Mutating a minibinder against bacterial holo-[acyl-carrier-protein] synthase

The target is bacterial holo-[acyl-carrier-protein] synthase: MGESSNIRVGIDLVRISAIAESLASFGDRFLHRVFTEAEVTYCMSAPMLVSSRLAVRFAAKEATRKALRLDGVGWRDIEVVRQPDGACDIELHGATMAKCGAGRLALSMSHEGDHATAVVIADRNRQ

The starting minibinder is: SKNYGPAIQAIIFGLPEDMSEEEILEQIEDIKEILKDPNISEEDRKTAEEVLKILEKKLEELQ

In silico complex, binder last:
């Protein structure tokens, strides 16, 4: 029996400066290719925090893909949602929700210096 | 030199299975712009070239 298949972990680490360079080079095309309108609105609301806010969300989406072993799904199907208390969660949309089914995702994000990281834990046996 | 990793990753990881022709053309344009930078790292160049081939094949399948 595959007991380890019940819990999966994904992690990602990204340089904040690399996100800033991508934004500088491609602007709105990069932003809207990766991030939902709600994510862009929040990240852009504090000009000095834009790159770090985008970077942790980029890492969170990558960590989610790794935890769920997703193929061929769009970046915007994996959304980082801020709750009223400031906590962040992953929300799946569209085709990604259909592929993954019901389940629980836990997210933690952090950044320090030029690095942003995110960890996602998926409990795939909740039905 | 610039780090194009996230911009390239935005194109190749999570590519929607049903991309429109317009989306494919936009992504081809962005990859070609990355490839014009003479200071691009060899790693990013190789990755961008692989992505360009994938996108061009997807475009041919729609046309």

All structures and outcomes here come from computed predictions, and no affinity has been measured.

The first variant, A7->L in the binder's first helix, comes out behind the starting design in the prediction. Neither sequence can be placed on the target with confidence, so there are no reliable contacts to explain the difference. The starting design remains the incumbent.

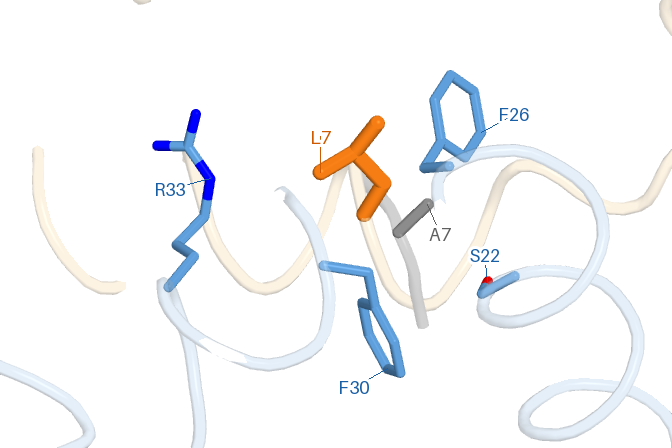
A7->L near target S22, F26, F30 and R33, with the old side chain in gray, the new one in orange and target residues in blue. Dashes in these pictures mark polar contacts in a single prediction; the text goes by what most predictions agree on, which may be fewer bonds.

E17->F, in the loop after the first helix, is predicted to improve binding. The model now settles on a pose, with the new ring lying against the target's G72, V73 and G74. Glycines leave the backbone of that loop exposed, and a flat, nonpolar ring probably covers it better than a carboxylate that prefers water. This variant becomes the incumbent.

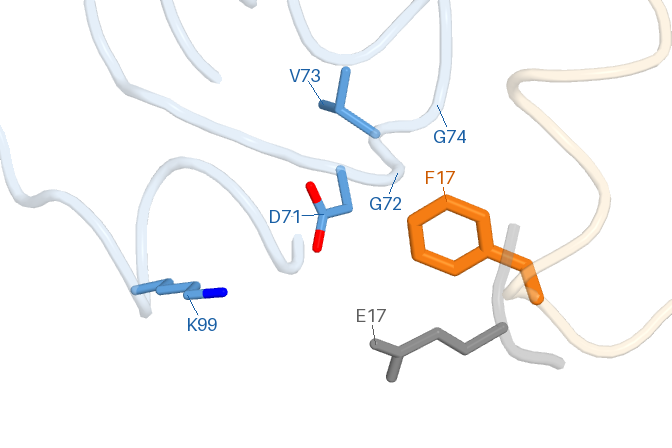
E17->F beside the target loop from D71 to G74, with target K99 also drawn.

A7->W underperforms in silico. In the incumbent, A7 rests against target F26 and has a backbone hydrogen bond with target S22, whereas with tryptophan the pose becomes uncertain. Leucine also lost ground here, which suggests that the helix sits too close to the target for a large side chain. Alanine stays.

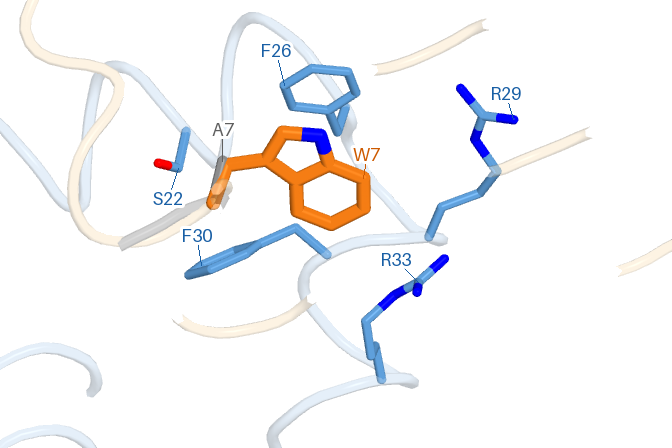
A7->W with target S22, F26, R29, F30 and R33.

Next door, P6->Y is predicted to impair binding severely. The proline nestles among the target's A18, I19, F30 and F58, and the tyrosine variant has no dependable placement. A compact ring seems well matched to this hydrophobic hollow, while tyrosine is probably too long for it.

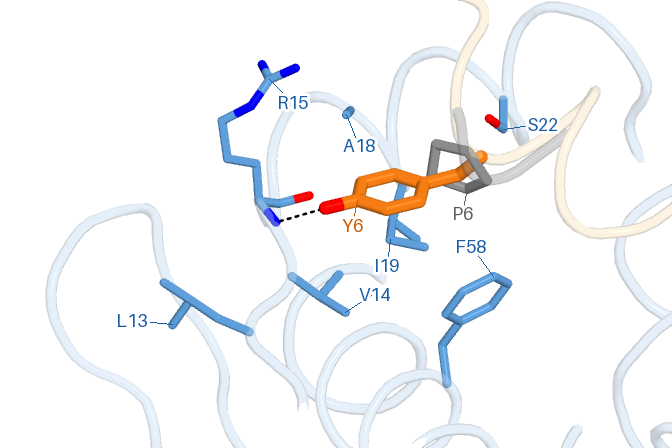
P6->Y with target V14, R15, A18, I19, S22 and F58.

F13->G, further along the first helix, comes out far ahead in the prediction. The phenylalanine lay against target E62, R65 and W75, and the glycine only grazes R65, V73 and W75. Less contact thus gives a better result, perhaps because the ring was propping the helix away from the target. The new incumbent carries G13 along with F17.

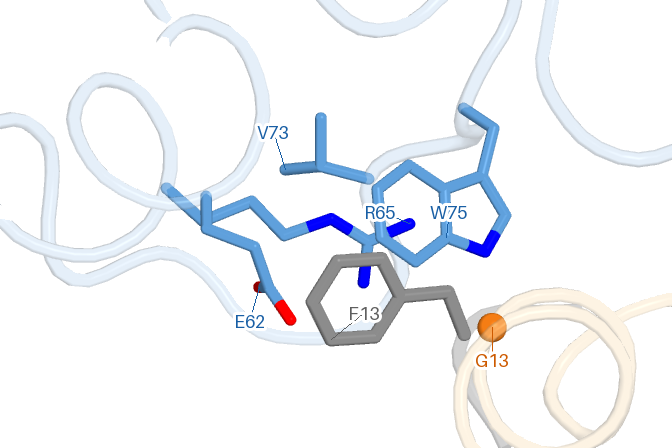
F13->G with target E62, R65, V73 and W75.

G14->L outperforms that design in silico and is carried forward. The glycine had no consistent partner, but leucine reaches target R33 and W75, where it can cover the indole and the aliphatic part of the arginine. Its neighbors adjust too: binder G13 gains a main-chain-to-main-chain hydrogen bond with target V73, and binder P16 meets target D71, while binder Q9 gives up a backbone hydrogen bond with W75. The gain may come from the new packing, the closer fit to the target loop and leucine's greater liking for a helix.

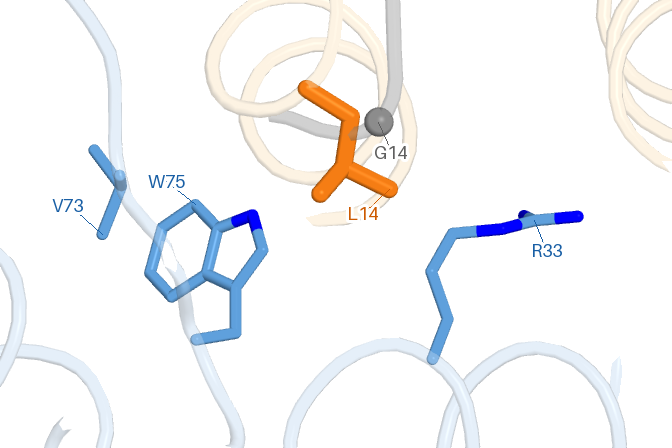
G14->L with target R33, V73 and W75.

In the binder's second helix, D30->Q is predicted to impair binding heavily. The aspartate forms salt bridges with target R29 and R33 and also touches target F26. With glutamine, the model loses confidence in the pose. An amide can still accept hydrogen bonds, but it cannot balance the arginines' charge, and that is the likely problem.

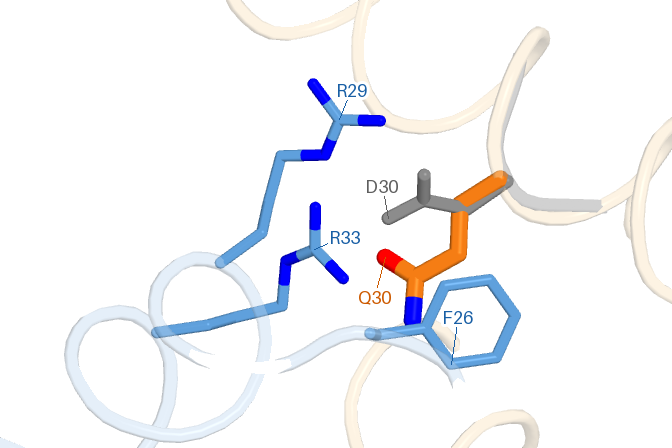
D30->Q laid onto the incumbent's pose, with target F26, R29 and R33.

Q9->R, back in the first helix, leaves the prediction essentially unchanged. The glutamine only brushes target F58, E62 and W75, while arginine forms salt bridges with target D12 and E62 and leans on F58. These attractive-looking contacts bring no clear gain, possibly because desolvating and ordering a long charged side chain costs as much as they return. The incumbent keeps Q9.

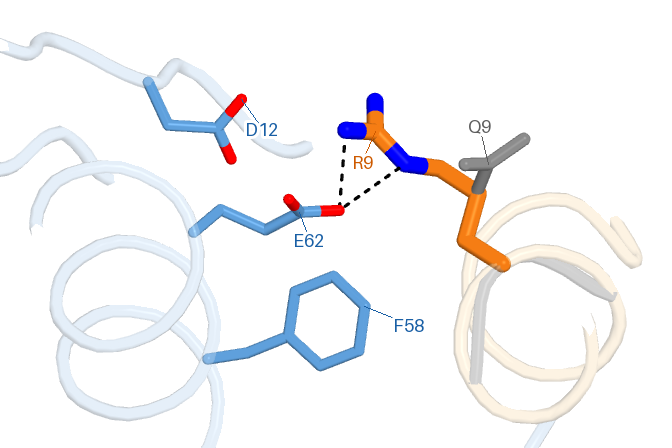
Q9->R with target D12, F58 and E62.

The loop mutation P16->K comes out behind in the prediction. Both residues lie against target D71 and G72, and the lysine shows no salt bridge with the aspartate. The contacts do not explain the loss, though proline may help by stiffening the loop that presents binder F17.

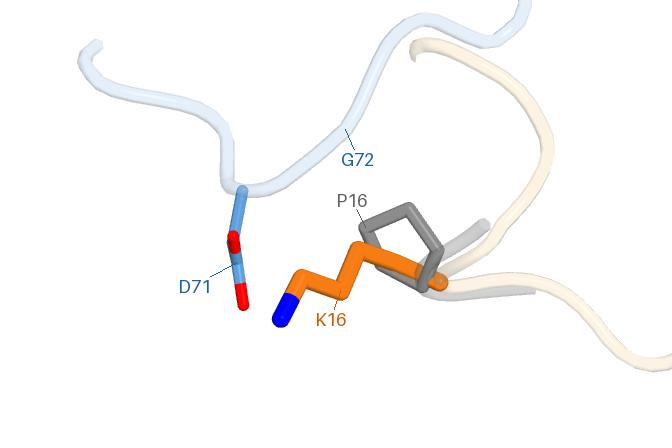
P16->K with target D71 and G72.

G13->A underperforms by a wide margin in silico. Alanine touches target W75, but the main-chain hydrogen bond with target V73 disappears and binder P16 loses its contact with target D71. A new contact between binder K2 and target E21 does not make up for this. Since phenylalanine also fares much worse than glycine, I infer that even a methyl group here obstructs the close approach of the two backbones.

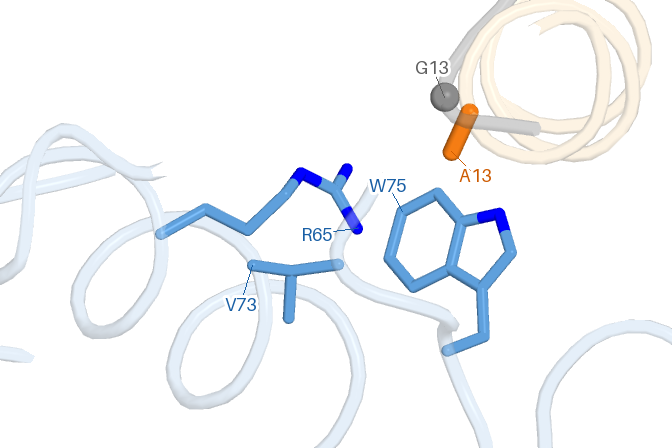
G13->A with target R65, V73 and W75.

P6->E is predicted to impair binding sharply. The proline's fit against target A18, I19, F30 and F58 gives way to a complex the model cannot place reliably. Burying a carboxylate among those residues should be costly. Taken with the tyrosine result, this suggests a need for something both small and nonpolar, although proline's rigidity near the start of the helix may count as well.

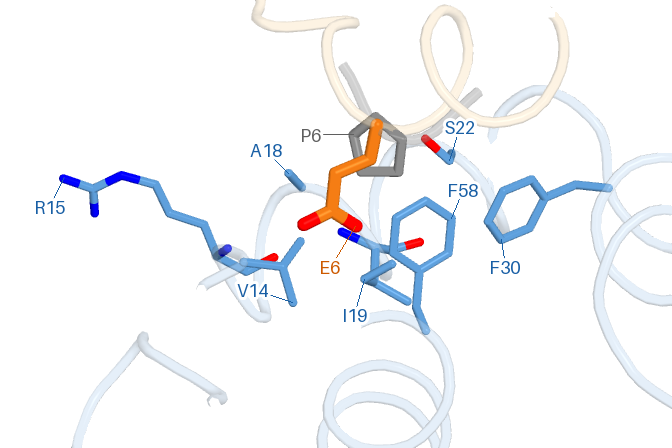
P6->E laid onto the incumbent's pose, with target A18, I19, S22, F30 and F58.

N3->K, in the binder's N-terminal loop, falls behind the incumbent in the prediction. Asparagine sits against target A18 and has a backbone hydrogen bond with target E21. Lysine still touches E21, but loses both that bond and the A18 contact without forming a salt bridge. The short polar residue apparently fits better than a long one of complementary charge.

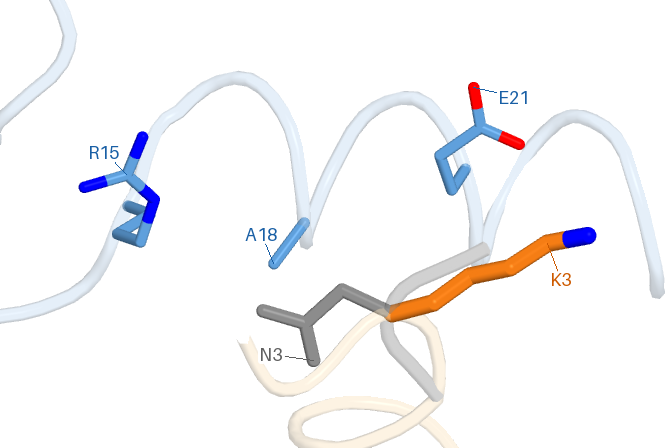
N3->K with target R15, A18 and E21.

D30->L comes out far behind in the prediction. The aspartate's salt bridges with target R29 and R33 are no longer possible, and no trustworthy pose emerges. Leucine might seem a fair partner for the nearby target F26, but neither a hydrophobic nor a neutral polar residue has replaced aspartate successfully. The negative charge looks like the feature that matters.

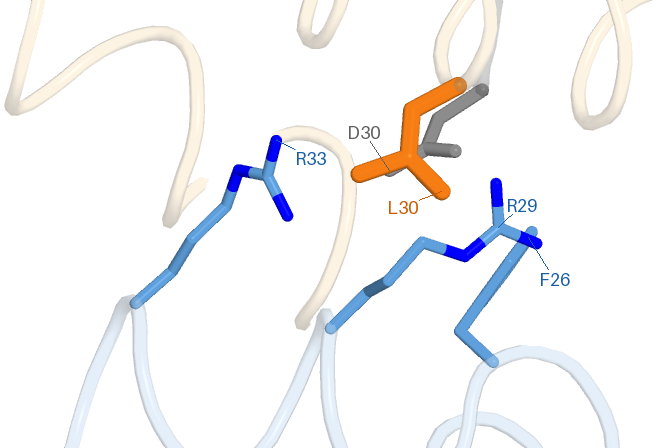
D30->L laid onto the incumbent's pose, with target F26, R29 and R33.

One residue earlier in the second helix, E29->S makes little difference in silico. The glutamate has a salt bridge with target R29, and the serine makes no lasting contact. This ion pair appears dispensable, perhaps because binder D30 already engages the same arginine. With nothing gained, the incumbent retains E29.

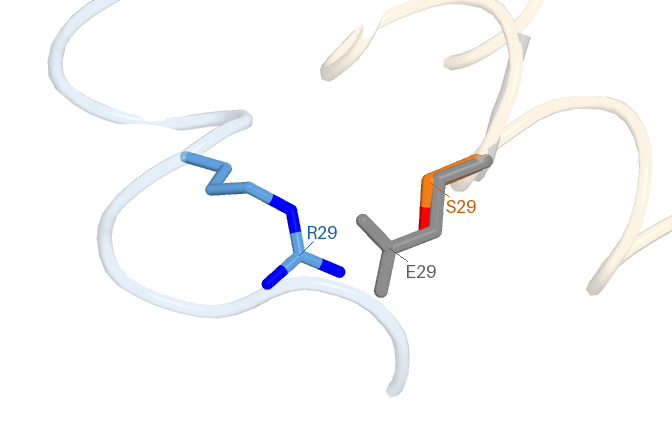
The binder's E29->S with target R29.

Near the N-terminus, K2->R is about level with the incumbent in the prediction. Lysine makes only glancing contact with target E21 and S25, and arginine adds a hydrogen bond to S25. A bond from a flexible terminus may be worth little, and the mutation is not kept.

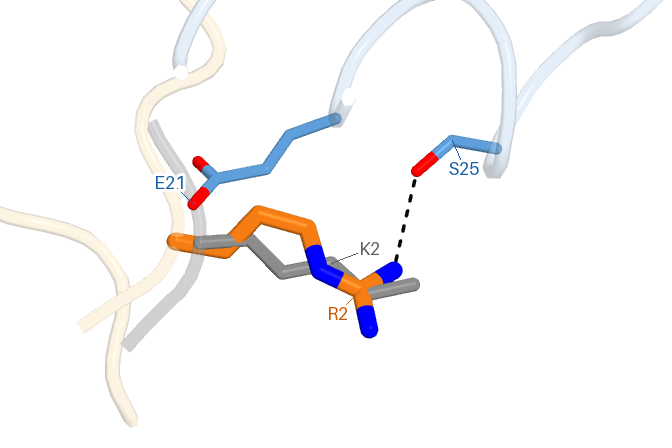
K2->R with target E21 and S25.

K2->E is predicted to impair binding greatly. Although the lysine hardly engages the target, reversing its charge leaves the whole pose in doubt. Repulsion from target E21 is a plausible cause, and it would fit the tolerance of arginine. A residue with little direct contact can apparently still matter through its charge.

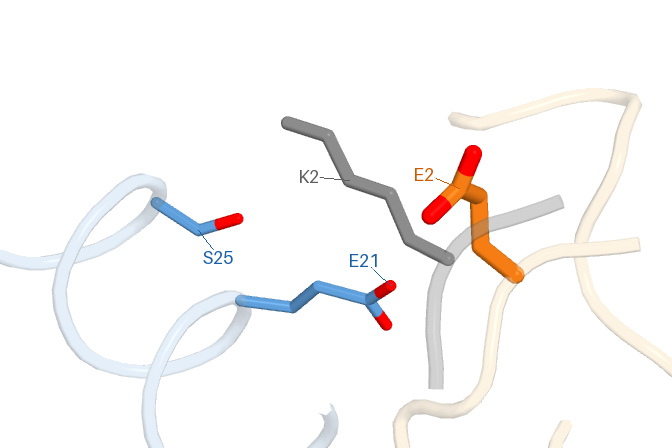
K2->E laid onto the incumbent's pose, with target E21 and S25.

L14->F, in the first helix, underperforms badly in silico. Phenylalanine touches target R33 and W75 just as leucine does, but binder E26 loses its contact with target R29. The local contacts alone do not account for so large a drop. Perhaps the broad, rigid ring shifts the binder, so that leucine fills a space that glycine leaves empty and phenylalanine overfills.

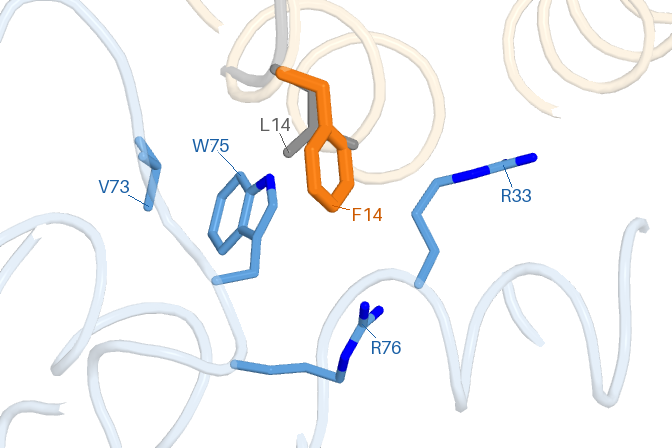
L14->F with target R33, V73, W75 and R76.

E26->Y, in the second helix, ends up far behind in the prediction. The glutamate lies against target R29, and the tyrosine variant cannot be positioned with any certainty. No salt bridge is modelled for E26, but its charge may still complement this arginine-rich patch. The bulk of the ring could equally be responsible, and this variant cannot separate the two.

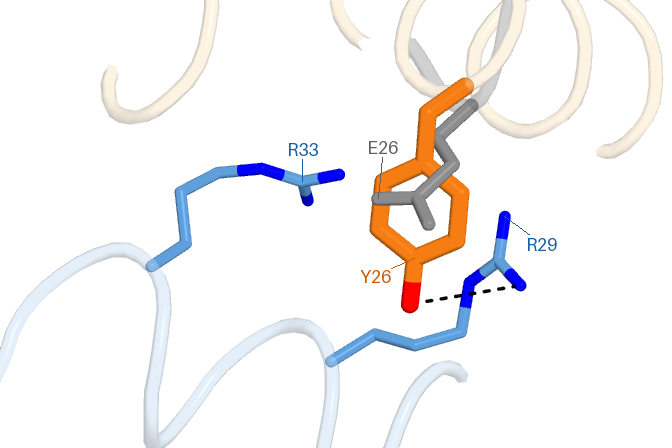
The binder's E26->Y with target R29 and R33.

A10->D, in the middle of the first helix, is predicted to impair binding drastically. Alanine tucks against target F30 and R33 and has a backbone hydrogen bond with target W75, while the aspartate variant yields no credible pose. Despite the nearby arginine, a carboxylate here would probably be crowded and stripped of water beside the aromatic rings. Aspartate is also a poor helix former.

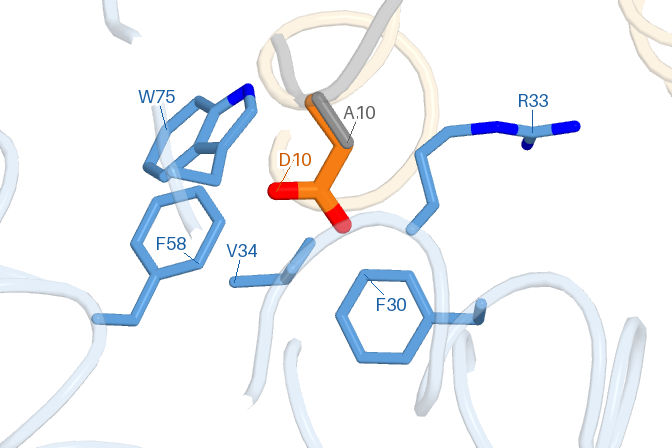
A10->D laid onto the incumbent's pose, with target F30, R33, V34, F58 and W75.

The best design overall carries F13->G/G14->L/E17->F. It comes out far ahead of the starting design in the prediction, and its interface is modelled with confidence.

Its sequence is: SKNYGPAIQAIIGLLPFDMSEEEILEQIEDIKEILKDPNISEEDRKTAEEVLKILEKKLEELQ

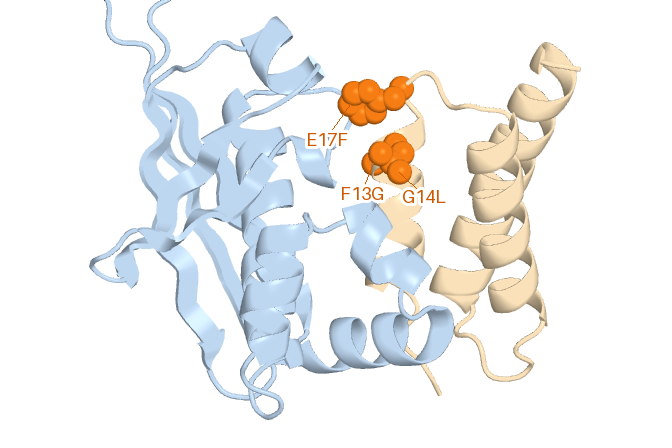
The final complex, with the target in pale blue, the binder in pale orange and the side chains that differ from the start as orange spheres.

For this target, the predictions favor a first helix that lies close to the surface and presents small residues. Binder P6 fills the hollow formed by target A18, I19, F30 and F58, binder A7 sits by target S22 and F26, and binder A10 fits against target F30 and R33. Position 13 does best with no side chain, its backbone bonding to target V73. Added bulk at 6, 7 or 13 and negative charge at 6 or 10 are all disfavored.

Larger nonpolar residues are favored where that helix ends and turns. Position 14 prefers leucine to either glycine or phenylalanine against target R33 and W75, while binder P16 and F17 cover the target loop from D71 to G74.

On the second helix, the predictions favor aspartate at 30, paired with target R29 and R33, and glutamate over tyrosine at 26. Binder Y4, E33 and I34 also contact target F26, and binder I11 contacts target R33, but these positions remain untested. Near target E21, the preference is for asparagine at binder position 3 and a basic residue, rather than an acid, at position 2. Extra polar contacts are no guarantee of progress: adding them at binder positions 2 and 9, or removing the salt bridge at 29, leaves predicted binding about where it was.